The target is a surface-adhesin protein E-like domain-containing protein from Nitrospirota, possibly just one domain of it. The site spans several strands and the loops and short helices around them, mixing nonpolar patches with polar and charged groups.

Target sequence: MLGNKPGLCLLVASLGMLHGVAWAEWMAIDAQFQSHPLQTAYIDPGTIRREGNLVVLSAVIDWKTMQGGRTPTRFYSTKMTKQFDCVEKRVRTLAATDYDHHMGTGEVIGGGVPASEGHWVTIAPGTLNQGLWETACRKG

Starting minibinder, 84 residues: MEELEKEFKEFLDSVDLSEEEKKEFFEVSFKKFEKIYNYYKKKGGLDDAKTLFKEFKEFLEFMKEQYKNKGDKVDFIRYFFIVF

This is the structural model for those sequences.
Amino acid sequence: MLGNKPGLCLLVASLGMLHGVAWAEWMAIDAQFQSHPLQTAYIDPGTIRREGNLVVLSAVIDWKTMQGGRTPTRFYSTKMTKQFDCVEKRVRTLAATDYDHHMGTGEVIGGGVPASEGHWVTIAPGTLNQGLWETACRKG
Amino acid sequence: MEELEKEFKEFLDSVDLSEEEKKEFFEVSFKKFEKIYNYYKKKGGLDDAKTLFKEFKEFLEFMKEQYKNKGDKVDFIRYFFIVF
Repeated sequence: MLGNKPGLCLLVASLGMLHGVAWAEWMAIDAQFQSHPLQTAYIDPGTIRREGNLVVLSAVIDWKTMQGGRTPTRFYSTKMTKQFDCVEKRVRTLAATDYDHHMGTGEVIGGGVPASEGHWVTIAPGTLNQGLWETACRKG
Repeated sequence: MEELEKEFKEFLDSVDLSEEEKKEFFEVSFKKFEKIYNYYKKKGGLDDAKTLFKEFKEFLEFMKEQYKNKGDKVDFIRYFFIVF
């Protein structure tokens, strides 16, 4: 008689829906859009939210080397909230936060977006933003 | 474009970065922007080229303002990649 649930724990390993530890999964954007050798960009598909032609999502830039100047300002990753216009093919960055560990983990070191925050910019070919747009906006 | 390149280099001459750091930022930002700008011009996308030029000028002005306020704590490459 199986009174405890060790089989349920094993079934959790075989049933992805019962793996509650990591429901959001970072997915690397297409390699052709990884445009800098010291970084890798990822998208979290579970964060993609659509409202008409507009799509909001979370992305992370994971740096191979530590960025910033001094220790309290140094970081290994930048997590971003980006919004895409899938019709006009434009993007804006609503938030960016720097973390002291890879993949948006660890302590928040700093943040902030450029003066173009809330301003739409062109999605240029071969850029990280095109890679994100391809995942966010294209279905075929 | 020559005037924007001169302005960008003059800004880099004014910041407290190593020559290595200045070269890296120039290559990943201005040179990439220039390549894309020229691509649009060759393809007949003059409106896209003009828009990109305006967007990069605004980025340069933003970087000048950030450096004025934060000095050597500004990470130029980070700012480029979160925008472009």

At the outset, the binder's fourth helix lies against the target's strands, while its second and third helices meet the surrounding loops. All structures and binding outcomes here are computational estimates, and none has been measured. Each variant is made from the best design so far, called the parent.

## Variant 1: positions 73 and 77

Methionine in place of Lys73 and lysine in place of Ile77 leave predicted binding essentially unchanged. Loop position 73 makes no lasting contact either way. In the fourth helix, Ile77 rests against target Trp63, which lysine only grazes, though binder Phe81 now reaches that ring and may compensate. The parent stays.

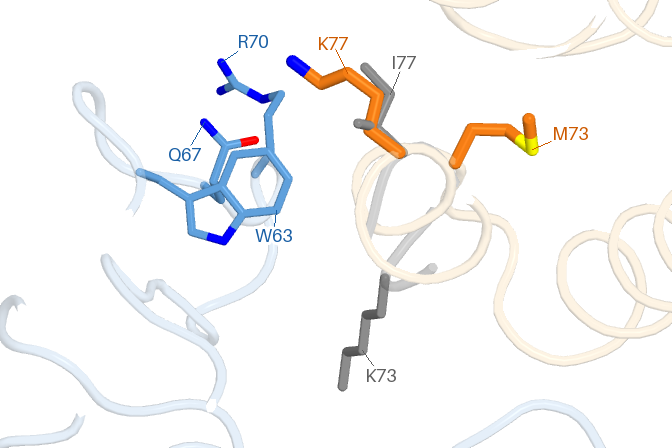
Lysine in place of Ile77 and methionine in place of Lys73, with old side chains gray, new ones orange, and target Trp63, Gln67 and Arg70 blue. In every panel, a dashed line is a polar contact in that particular model; the text counts only contacts that most of the models share.

## Variant 2: positions 28 and 72

Lysine in place of Val28 and proline in place of Asp72 make a poorer predicted binder. In the parent, Val28 touches target His36, and Asp72 forms a salt bridge with target Arg70. Proline cannot keep that bridge, but the variant cannot be placed reliably, so the cause is uncertain.

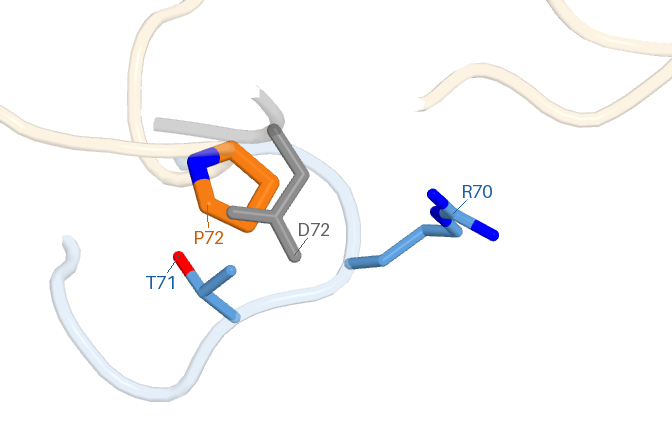
Proline in place of Asp72, near target Arg70 and Thr71.

## Variant 3: positions 62 and 84

Tryptophan in place of Phe62 and leucine in place of Phe84 bring a large predicted loss. Phe62, in the third helix, lies against target Val113 and Pro114, while the terminal Phe84 hydrogen-bonds through its backbone to target Asn129. Tryptophan may be too bulky, though no dependable model shows this.

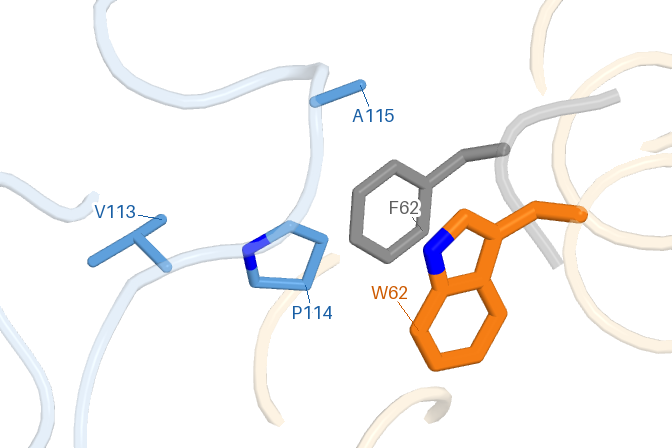
Tryptophan in place of Phe62, near target Val113, Pro114 and Ala115.

## Variant 4: positions 55 and 81

Glutamine in place of Glu55 and tyrosine in place of Phe81 are predicted to diminish binding. The parent's Glu55 hydrogen-bonds to target Thr122, and its Phe81 meets target His36 and Gln39. With the new arrangement uncertain, either the lost charge or the added hydroxyl could be responsible.

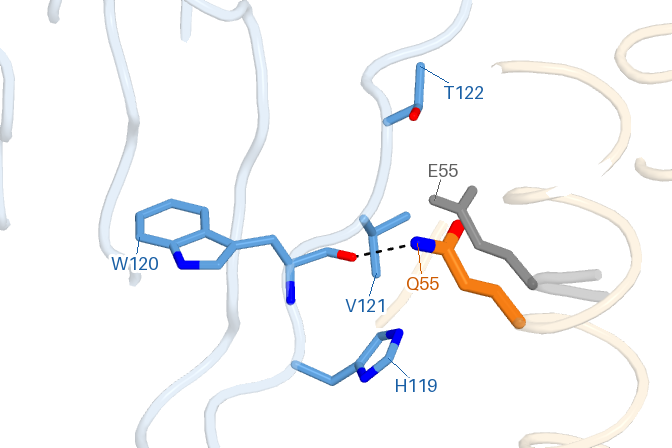
Glutamine in place of Glu55, near target Val121 and Thr122.

## Variant 5: positions 62 and 78

With leucine in place of Phe62 and glutamine in place of Arg78, predicted binding is about level. Leucine loses steady contact with the target. Glutamine stays against target Phe75 and trades arginine's salt bridge with target Asp98 for a hydrogen bond. New bonds from binder Asp16 and Glu21 to target Arg70 may offset the losses. Neither replacement is kept.

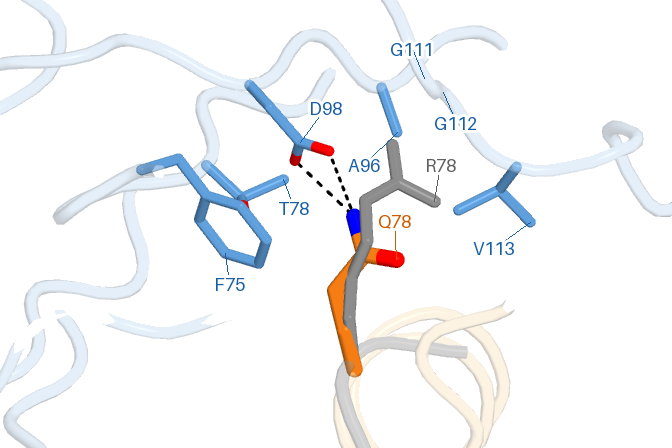
Glutamine in place of Arg78, near target Phe75 and Asp98.

## Variant 6: positions 72 and 78

Valine in place of Asp72 and tyrosine in place of Arg78 give a far poorer predicted binder. The original residues form salt bridges with target Arg70 and Asp98, respectively. Removing both charges is a plausible cause, although the new contacts cannot be modelled reliably.

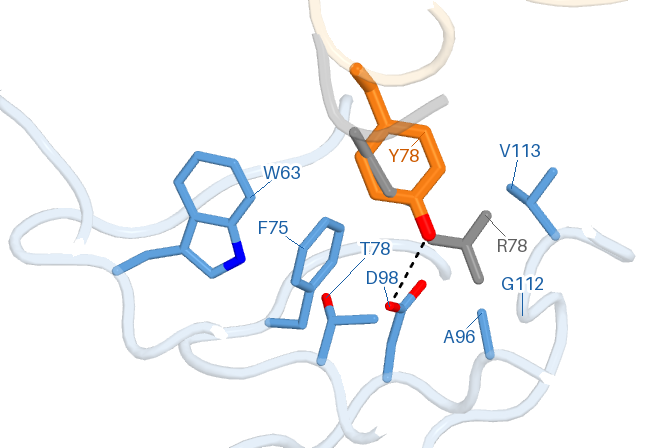
Tyrosine in place of Arg78, near target Trp63, Phe75 and Asp98.

## Variant 7: positions 36 and 82

Lysine in place of Ile36 and leucine in place of Ile82 produce a predicted loss. The parent's Ile36 covers target Ala124 and Pro125, and its Ile82 sits against target Thr78 and Ala96. Added charge or altered branching may spoil these largely nonpolar contacts, but the variant's placement is unresolved.

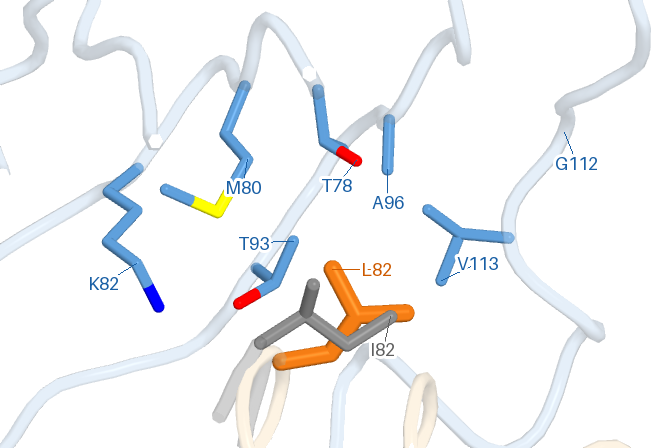
Leucine in place of Ile82, near target Thr78, Thr93 and Ala96.

## Variant 8: positions 66 and 81

Glutamate in place of Gln66 and threonine in place of Phe81 are predicted to boost binding greatly. Position 66 has no lasting contact before or after. Phenylalanine meets target His36 and Gln39, whereas threonine settles against target Ile61 and Trp63. Binder Arg78 also reaches that tryptophan, and binder Tyr79 and Ile82 meet target Val113. The smaller residue probably seats the fourth helix better, though its effect is not isolated. This variant becomes the parent.

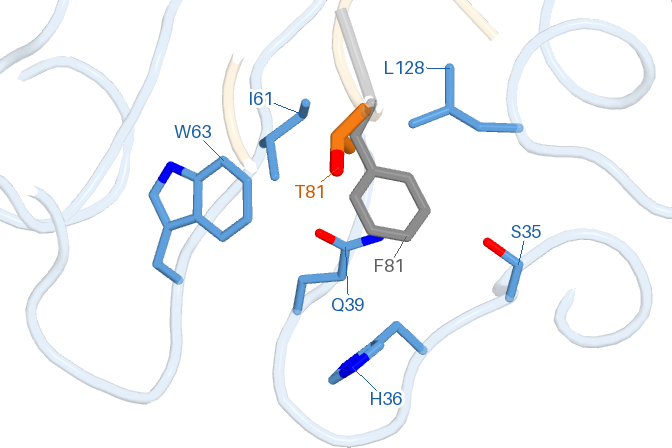
Threonine in place of Phe81, near target His36, Gln39, Ile61 and Trp63.

## Variant 9: positions 32 and 62

Glutamine in place of Lys32 and arginine in place of Phe62 make a better predicted binder. Position 32 keeps touching target Thr127 but gives up a hydrogen bond to target Ser35. Position 62 moves from target Pro114 to His119, and binder Glu24 and Val28 gain contact with target Leu38. A closer fit of the second helix may contribute. Both replacements carry forward.

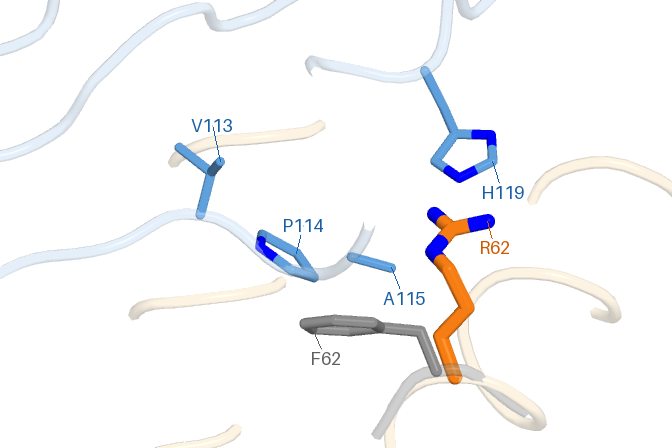
Arginine in place of Phe62, near target Pro114 and His119.

## Variant 10: positions 40 and 55

Phenylalanine in place of both Tyr40 and Glu55 brings a predicted loss. Position 40 holds on to target Pro125 and adds Gly126. The parent's Glu55 has a salt bridge to target Arg90 and hydrogen bonds to target Thr122, whereas phenylalanine simply leans on target Ala124. Nonpolar contact seems a poor exchange for those bonds.

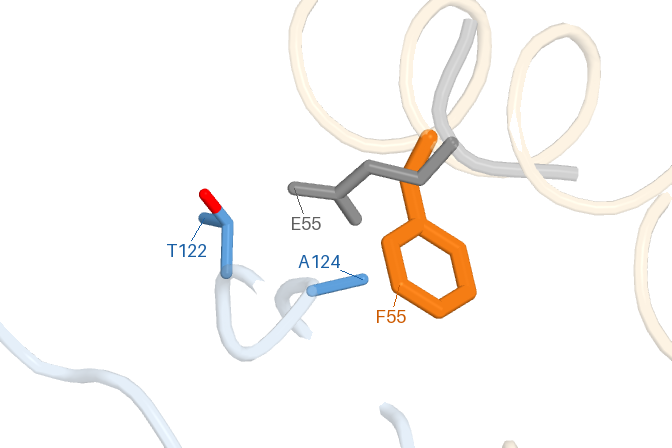
Phenylalanine in place of Glu55, near target Thr122 and Ala124, with the old binder laid onto the new pose.

## Variant 11: positions 24 and 55

Aspartate in place of both Glu24 and Glu55 is predicted to diminish binding sharply. Position 24 lets go of target Leu38. Position 55 still bonds to the backbone of target Thr122, but loses the bond to its side chain and the bridge to target Arg90. Aspartate keeps the charge but is one methylene shorter, which suggests that reach matters.

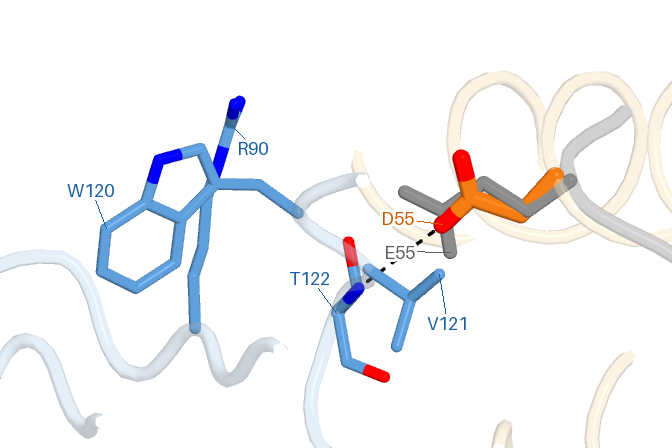
Aspartate in place of Glu55, near target Arg90, Val121 and Thr122.

## Variant 12: positions 21 and 79

Methionine in place of Glu21 and isoleucine in place of Tyr79 yield a poorer predicted binder. Glutamate's salt bridge to target Arg70 gives way to a faint contact with target Gly68, while isoleucine retains tyrosine's contact with target Pro114. The missing bridge may explain the loss, though the missing ring could contribute.

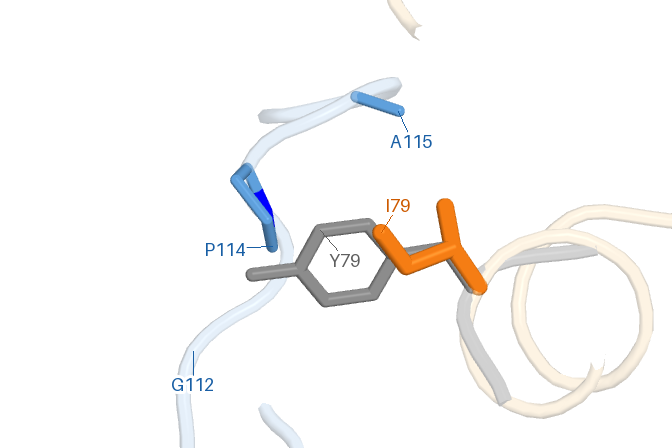
Isoleucine in place of Tyr79, near target Gly112, Pro114 and Ala115.

## Variant 13: positions 16 and 55

Asparagine in place of Asp16 and aspartate in place of Glu55 cause a large predicted loss. Loop position 16 gains a backbone hydrogen bond to target Arg70. Aspartate keeps the hydrogen bonds to target Thr122 but loses target Arg90 and Val121. Since variant 11 shares this shortening, it is the likely culprit.

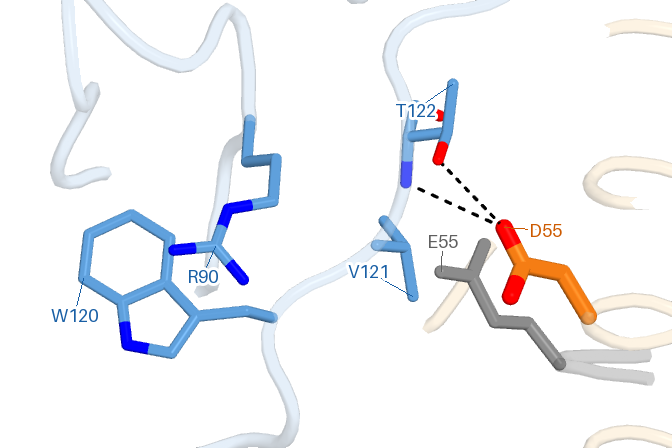
Aspartate in place of Glu55, with target Arg90, Trp120, Val121 and Thr122.

## Variant 14: positions 75 and 83

Asparagine in place of Asp75 and serine in place of Val83 bring a predicted gain. Loop position 75 loses its hydrogen bond to the backbone of target Gly68. Serine exchanges valine's contacts with target Pro114 and Val121 for a hydrogen bond to target Glu117, keeping the backbone bond to target Asn129. The binder shifts, and its Tyr40 now bonds to the backbone of target Gly126. These new polar contacts may outweigh what is lost. This variant becomes the parent.

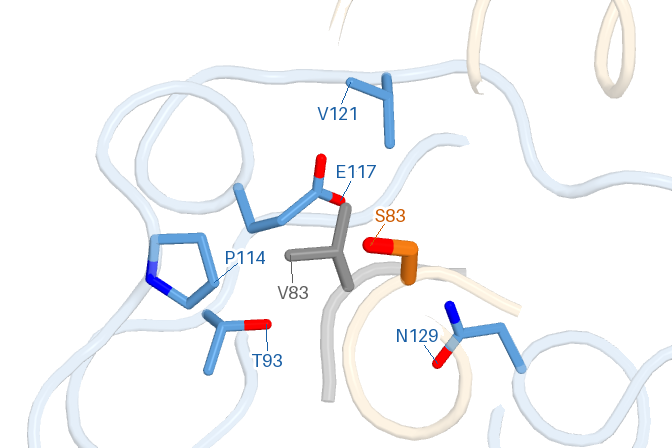
Serine in place of Val83, near target Pro114, Glu117 and Asn129.

## Variant 15: positions 73 and 79

Arginine in place of Lys73 and alanine in place of Tyr79 are predicted to diminish binding. Arginine gains contact with target Thr71. Tyrosine lies against target Pro114 and Glu117 and hydrogen-bonds to target Ser116, whereas alanine only skims this surface and is probably too small.

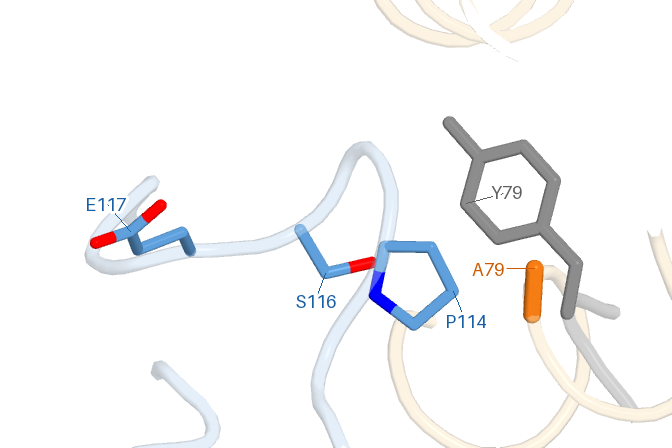
Alanine in place of Tyr79, near target Pro114, Ser116 and Glu117.

## Variant 16: positions 41 and 79

With isoleucine in place of Lys41 and alanine in place of Tyr79, the design is a much poorer predicted binder. Position 41 has no lasting contact either way, and alanine keeps none of tyrosine's. This again implicates the lost ring, although the contacts do not clearly explain the larger loss.

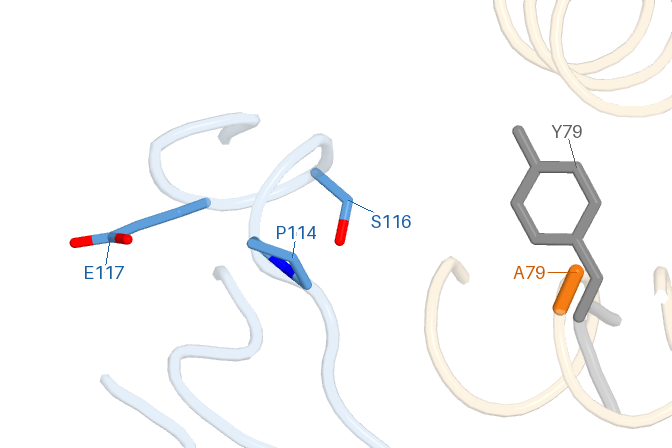
Alanine in place of Tyr79, with target Pro114, Ser116 and Glu117 alongside.

## Variant 17: positions 72 and 73

Serine in place of Asp72 and arginine in place of Lys73 result in a predicted loss. Serine, like aspartate, only brushes target Arg70, and arginine adds a faint touch on target Thr71. These local changes explain little. The binder shifts, however, and its Ile36 and Tyr40 leave target Gly126, as in variants 15 and 16, which may be the cost.

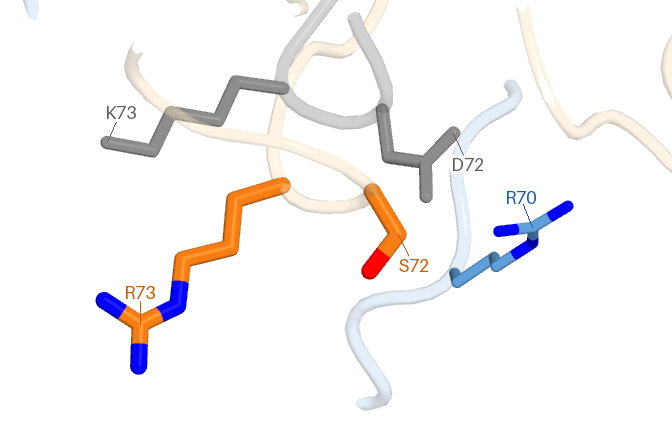
Serine in place of Asp72 and arginine in place of Lys73, near target Arg70.

## What the target wants

Variant 14 is the best overall and a far better predicted binder than the starting design. It carries the replacements Gln32, Arg62, Glu66, Asn75, Thr81 and Ser83.

Final sequence: MEELEKEFKEFLDSVDLSEEEKKEFFEVSFKQFEKIYNYYKKKGGLDDAKTLFKEFKEFLERMKEEYKNKGDKVNFIRYFTISF

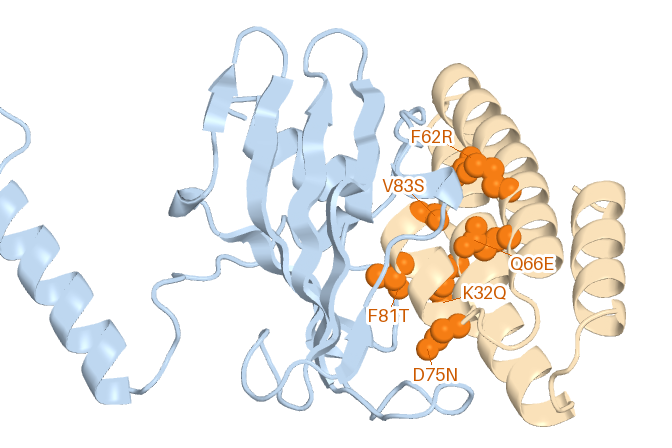
The final complex, with the target pale blue, the binder pale orange, and side chains that differ from the start as orange spheres.

The predictions favor an interface centered on the binder's fourth helix. There, Arg78 pairs with target Asp98, an aromatic Tyr79 covers target Pro114, a small Thr81 fits against target Ile61 and Trp63, and a polar Ser83 bonds to target Glu117. The backbone of binder positions 82 to 84 adds hydrogen bonds to target Lys82 and Asn129.

On the other helices, the predictions favor long charged side chains: Glu21 for target Arg70, Arg62 for target Glu117, and especially Glu55 beside target Thr122, although its salt bridge and hydrogen bonds are absent from the final model. Binder Val28 supplies nonpolar contact around target His36, as do binder Ile36 and Tyr40 at target Gly126.

Because the replacements come in pairs, these preferences remain inferences. The predictions argue most consistently against shortening binder Glu55 or removing the ring of Tyr79, and more tentatively against a bulky aromatic residue at position 81, tryptophan at 62 or tyrosine at 78.